# Shaping a minibinder against an ImmA/IrrE peptidase

Our target was an ImmA/IrrE family metallo-endopeptidase from Lentilactobacillus: MDDLATELLNYAFDMGISVVLTNKLQSDTPPLADIDKNRIVINLNWYRPRQIPLQICHEIAHIKHHDQNVHVLAFSSIFSNPKDELSANTAAIKMLIPRFFDDVEPEDINAQDFMDYFDIPSHLYKIVVEEIHKYVEKHY

We began with this 81-residue minibinder: MSEKELYEIAKKLIKAAEKLYDKNNFSSDAKKYIKKKLKKLKKVVDNEELDELILIDYFIKFQAVMNFDPSSDLLDLLIDN

In silico complex, binder last:
Amino acid sequence: MDDLATELLNYAFDMGISVVLTNKLQSDTPPLADIDKNRIVINLNWYRPRQIPLQICHEIAHIKHHDQNVHVLAFSSIFSNPKDELSANTAAIKMLIPRFFDDVEPEDINAQDFMDYFDIPSHLYKIVVEEIHKYVEKHY
Amino acid sequence: MSEKELYEIAKKLIKAAEKLYDKNNFSSDAKKYIKKKLKKLKKVVDNEELDELILIDYFIKFQAVMNFDPSSDLLDLLIDN
């Protein structure tokens, strides 16, 4: 949890979002967006720790969108919901792409590298490819 | 919070989760998840093994699948270690 995680936490601070990082929860307990207190809860014990940056972005997206019924993680097929979760997943992937590919030459931009680095669940692969295409078109 | 209050909140959470389970049309996978977590929480309550962190943990798990409103007061316990 290095420069990227710090950058995401700074982004949350700039938006006035409080971040609760906790190691007191079970390894399978998902993160949470608390709209009323403008804060997110991130489980540092999460059993797939490389997913934590996407979790941070996903919960920030719920706060930013003011999703009143924010409740489901992108990372489990059990928790997938149609509209609010798809929007939050797309927004989270959009937040990570430029931060991950910042100094990467266009010919080296690779969706699977992104998927591997963040341990992105395979059901989100199509969204990652679509958002990478948009990123490349905009910046090149 | 007192031990009595802790178990009263847990019993209310179980009842609320059971009501939503019966009322809503969850997917088969979500139903299996909810049943499993209810069974485990009921066992923790029956065995008198509940503590504040376990309660918060199950609250978050149920909120993730059942659209409970977050309880800001319970989440504050995560800040104090």

Let's get our bearings. The binder's second helix reached target I78 and F79, its third lay along the target loop from K24 to P30, and its fourth helix and tail met the strands carrying target V20, L32, D34 and R39. Every structure and outcome here was computed, not measured. Each trial began from the best design so far, which I'll call the template.

## The third helix and adjoining loop

Trial 1 combined L53I and A64G. Binder L53 had rested against target K24, and A64, in the loop after the third helix, against target P30. Under these substitutions, the predicted interface became stronger, and both entered the template. I53 kept its partner, while G64 only grazed target V72, L73 and F79. Farther along, binder D73 gained a salt bridge to target K37, and binder L77 a backbone hydrogen bond to target K24. Glycine's flexibility may have let the binder settle, though neither substitution was tested alone.

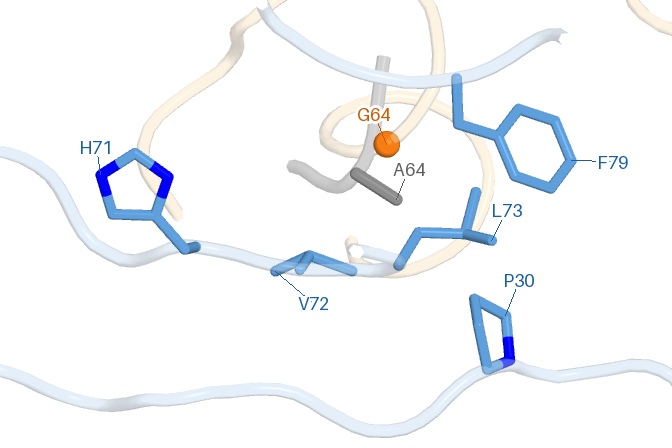
A64G near target P30, V72, L73 and F79, with the old side chain gray, the new residue orange and the target's residues blue. Each close-up shows one of several predicted models, with close polar atoms joined by dashes; only those that persist from model to model count as bonds in the text.

Trial 2 paired K61E with D76A in the fourth helix. Binder K61 had hydrogen-bonded to target Q26 and T29 and formed a salt bridge with D28; binder D76 had bridged to target K37 and R39. With this pair present, the modelled hold loosened drastically. No reliable pose emerged, plausibly because both sets of salt bridges were removed and an acid would now face target D28.

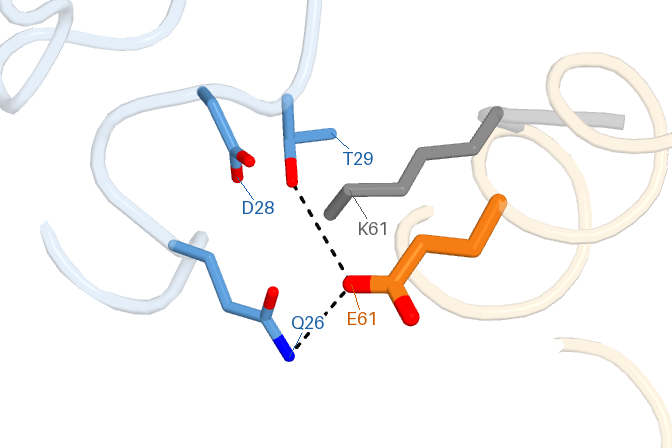
K61E beside target Q26, D28 and T29.

## The tail and the central contacts

Trial 3 made P70K and L78I. Binder P70, in the loop, had no lasting contact, while L78, ending the fourth helix, lay against target L25. The prediction flagged this pair as probably looser than the template. K70 found no partner, I78 merely brushed target K24 and V41, and binder L77 lost its backbone bond. Isoleucine branches close to the backbone and may have fitted less well.

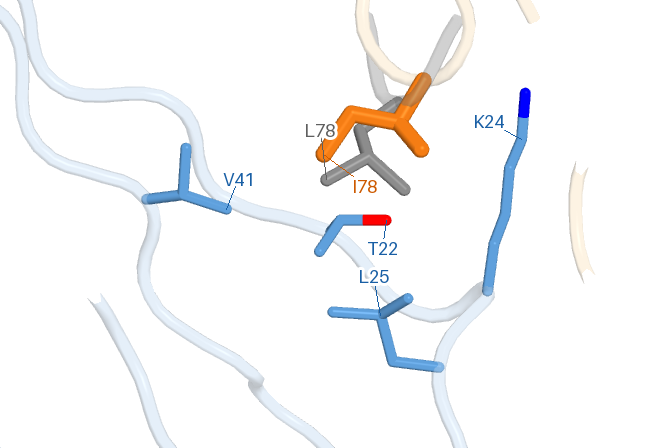
L78I among target T22, K24, L25 and V41.

Trial 4 changed the tail with I79L and D80E. Binder I79 had touched target V20, and D80 had formed a salt bridge with target K24. Under these changes, the computed interface weakened. L79 still reached V20, but E80 had no steady partner, and binder D57 and L77 lost hydrogen bonds. Perhaps the longer acid put the same charge in a less useful place.

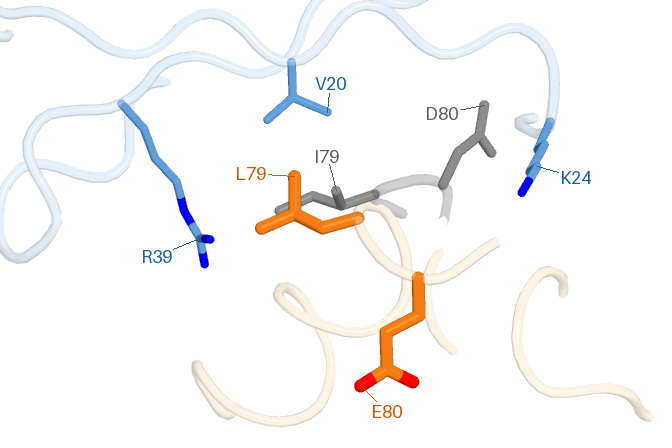
I79L and D80E with target V20, K24 and R39.

Trial 5 brought I60S and S72E. Binder I60, on the third helix, had nestled among target L25, T29, P30 and L32; S72, on the fourth, had hydrogen-bonded to target D34 and, through backbone, R39. With both in place, the predicted grip loosened severely, leaving no trustworthy pose. Serine would leave a largely nonpolar patch uncovered, and glutamate could repel D34; either might have sufficed.

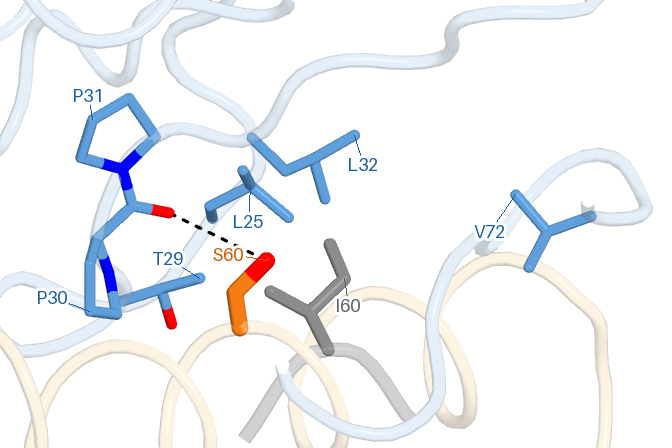
I60S among target L25, T29, P30 and L32.

Trial 6 combined L78V and D80E, at the binder's contacts with target L25 and K24. It came back as probably a looser binder than the template. V78 still met L25, while E80 made a backbone hydrogen bond to K24 in place of the salt bridge. The smaller side chain or the missing charge pair could have been responsible.

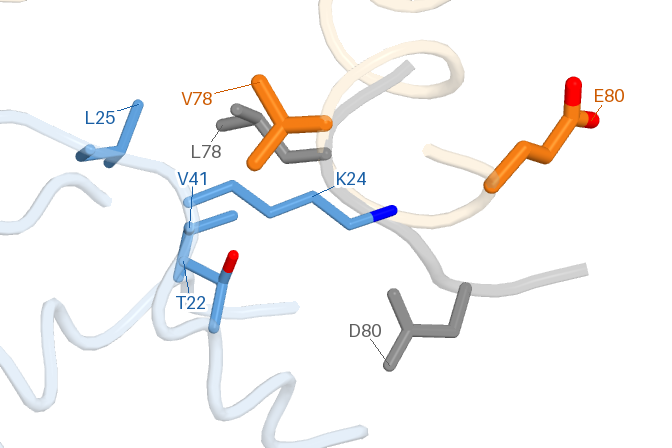
L78V and D80E near target T22, K24 and L25.

Trial 7 introduced L78Y and I79L, where the binder had touched target L25 and V20. Under this pair, the modelled interface became much weaker. Both contacts survived, and Y78 also reached target K24. But binder I53 left K24, S72 lost its backbone bond to target R39, and D73 its bridge to target K37. The bulky ring may have shifted the neighbouring helices.

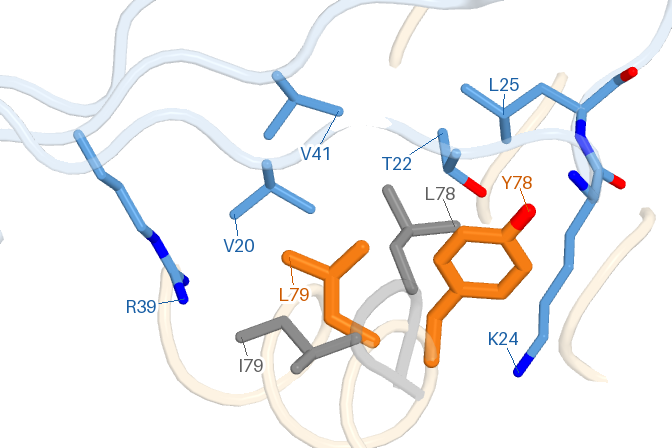
L78Y and I79L beside target V20, K24 and L25.

Trial 8 joined D69E, at a binder loop position without a steady partner, to L78F, again at the leucine on target L25. With these present, the hold was predicted to loosen. Yet E69 hydrogen-bonded to target N69, and F78 touched target T22, K24 and L25. Binder D73's salt bridge and L77's backbone bond disappeared, so accommodating the ring may have cost more than the new contacts returned.

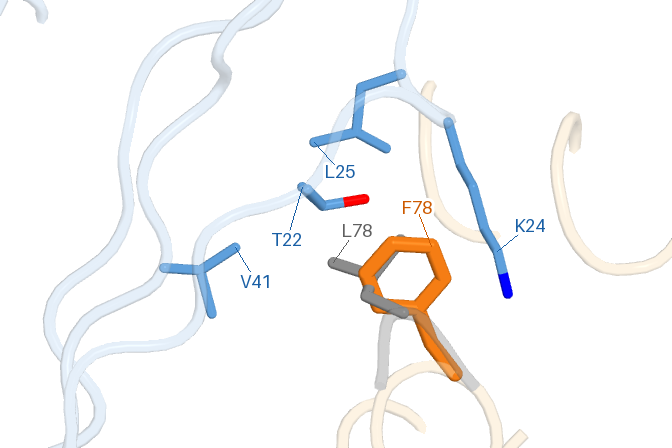
L78F with target T22, K24, L25 and V41.

## The second and fourth helices

Trial 9 made K37L and Q63R. The binder's own K37, on the second helix, had bridged to target D28, and its loop residue Q63 had touched target V72. The calculation flagged them as probably loosening the complex. L37 made no lasting contact, while R63 lay against target L32 and V70. The lost bridge was one suspect, and a charge placed against nonpolar side chains was another.

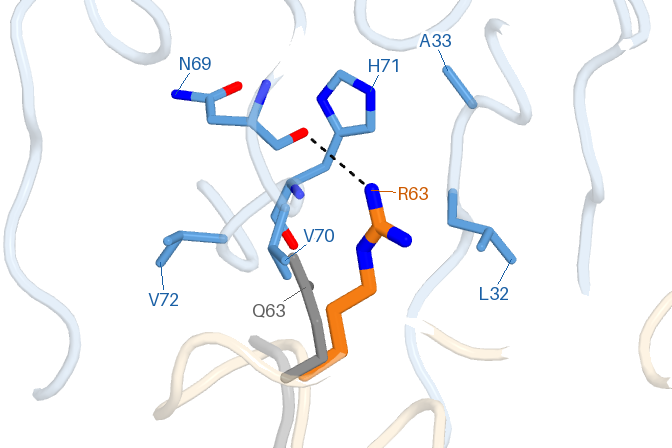
Q63R near target L32, V70 and V72.

Trial 10 combined K61E and L75Y. Binder K61 had engaged target Q26, D28 and T29, and L75, on the fourth helix, had leaned on target D34. Under these substitutions, the predicted interface became far weaker, with no dependable pose. Charge reversal at 61 was again a likely cause, so I can't tell you what tyrosine did alone.

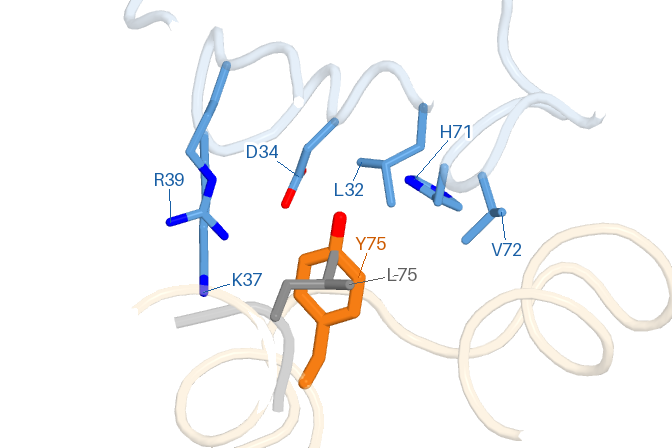
L75Y near target L32, D34, K37 and R39.

Trial 11 made L77V and L78I. Binder L77 had a backbone bond to target K24, beside L78's contact with target L25. With both changed, the computed hold slackened. I78 touched target T22 and L25, but V77 lost the bond. Both new residues are β-branched, which may have strained the end of the helix.

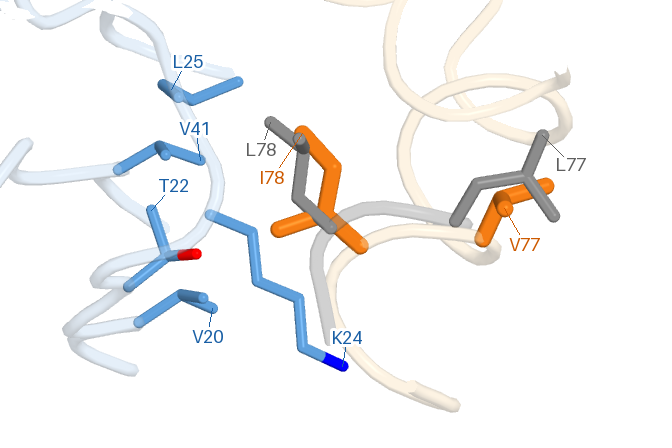
L77V and L78I beside target T22, K24 and L25.

Trial 12 paired K37E with D57N. Binder K37 had bridged to target D28; D57, on the third helix, had touched target L25 and hydrogen-bonded to Q26 and T29. Predicted binding was probably indistinguishable from the template's, and neither change was kept. N57 preserved most of those contacts, while E37 sat near a like charge. The bridge thus looked dispensable, unless neutralizing position 57 offset its loss.

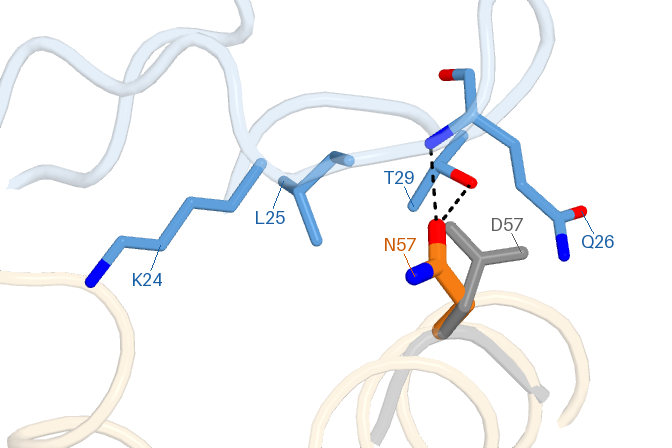
D57N with target L25, Q26 and T29.

Trial 13 introduced A30D and V65L. Binder A30, on the second helix, had skimmed target I78, and loop residue V65 had rested on target F79. Under this pair, the modelled interface became neither stronger nor weaker, so the template stayed. D30 now lay against I78, and L65 still met F79. This target loop apparently had room for larger neighbours without rewarding them.

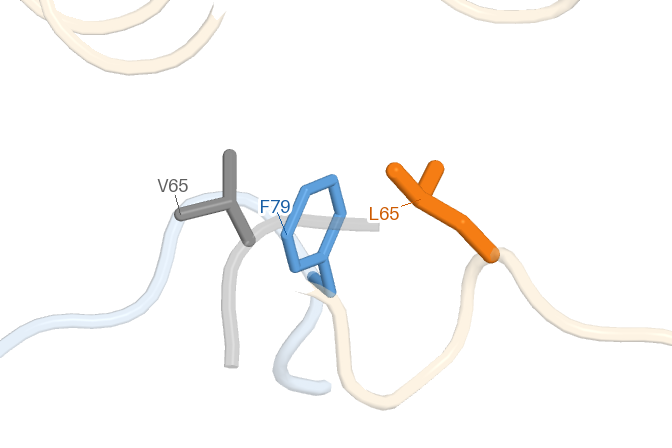
V65L beside target F79, with the old binder laid onto the new pose.

Trial 14 made F68N and L75V. Binder F68, in the loop, had no steady contact, and L75 had leaned on target D34. With these present, the predicted hold tightened, and both joined the template. V75 met target R39 and V41, binder S72 gained a backbone bond to target K37, and binder F26 reached target F79. The smaller valine may have seated the helix better on the strands, although N68 could have helped indirectly.

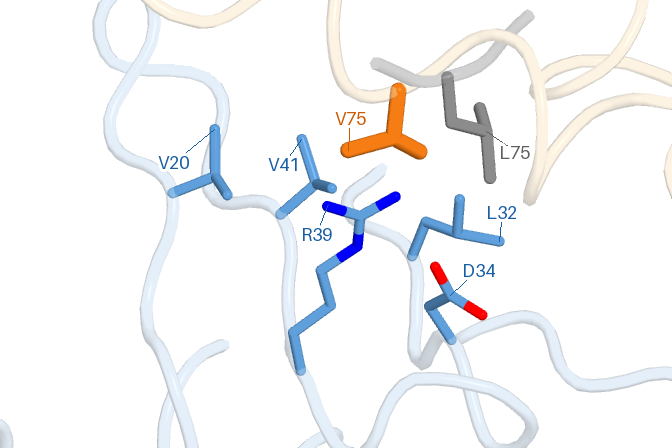
L75V among target D34, R39 and V41.

## Around the binder's loops

Trial 15 combined K31R in the second helix with D69H in the loop; neither binder residue had a lasting target contact. The pair was flagged as probably looser than the new template. R31 stayed unengaged, and H69 touched target H71 and V72. Binder S72 lost its backbone bond to target K37, and D80 its bridge to target K24, suggesting that a local gain disturbed contacts farther away.

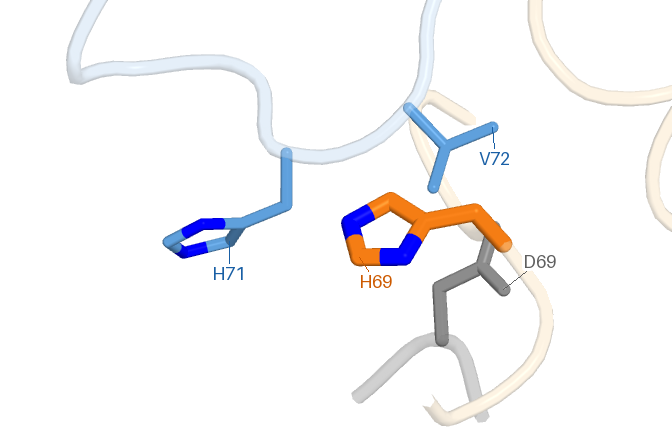
D69H beside target H71 and V72.

Trial 16 made A30S and G64N. In this template, binder A30 rested on target I78, and G64 grazed target N69 and H71. Under these substitutions, the computed interface became far weaker, without a credible pose. Position 64 may have lacked room for asparagine, since alanine and glycine had both fitted, but serine's part remained unknown.

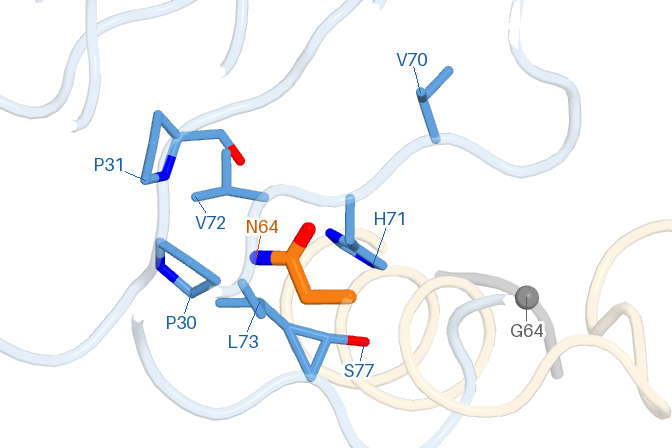
G64N near target P30, H71 and V72, with the variant laid onto the earlier design's pose.

Trial 17 paired N24R with K61H. Binder N24, in a loop, had no steady partner, whereas K61 still engaged target Q26, D28 and T29. With this pair present, the predicted hold loosened sharply, and no reliable pose remained. Histidine, shorter and mostly neutral, probably could not supply lysine's reach and positive charge.

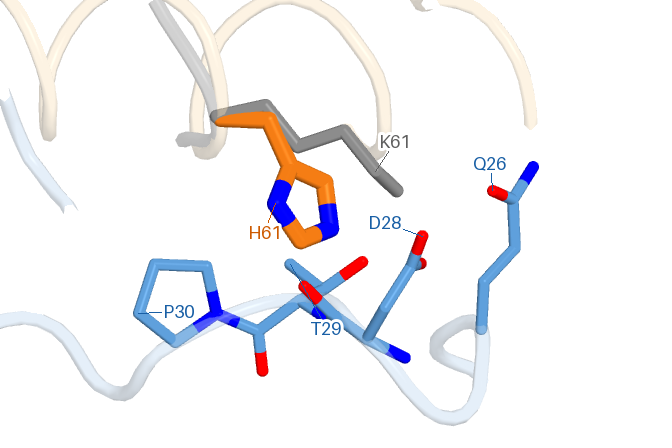
K61H near target Q26, D28 and T29, with the variant laid onto the earlier design's pose.

## The whole interface

The best design came from trial 14. It carried L53I, A64G, F68N and L75V, and its predicted binding was far better than the start's: MSEKELYEIAKKLIKAAEKLYDKNNFSSDAKKYIKKKLKKLKKVVDNEELDEIILIDYFIKFQGVMNNDPSSDLVDLLIDN

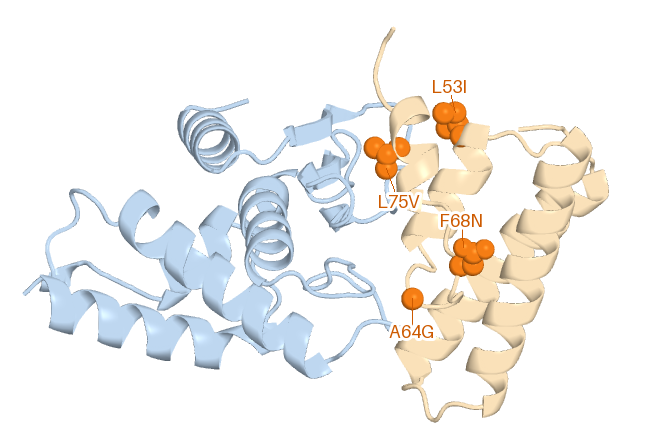
The final complex, with the target pale blue, the binder pale orange and side chains differing from the start as orange spheres.

So what did this target want? Along its K24–P30 loop, the predictions favored lysine at binder position 61, a hydrophobic isoleucine at 60 and a hydrogen-bonding side chain at 57. Against its strands, they favored a small polar S72, a compact V75 and an acidic D76 facing target R39. Toward the binder's tail, they favored leucines at 77 and 78, isoleucine at 79 and aspartate at 80. Binder 64 did best as glycine, while nonpolar binder residues, including F26, I34 and V65, covered target I78 and F79.

The predictions disfavored designs that removed the positive charge at binder 61, put an acid at 72, placed asparagine at 64, lengthened D80, or made 78 aromatic or β-branched. Because substitutions came in pairs, each of these preferences remained an inference.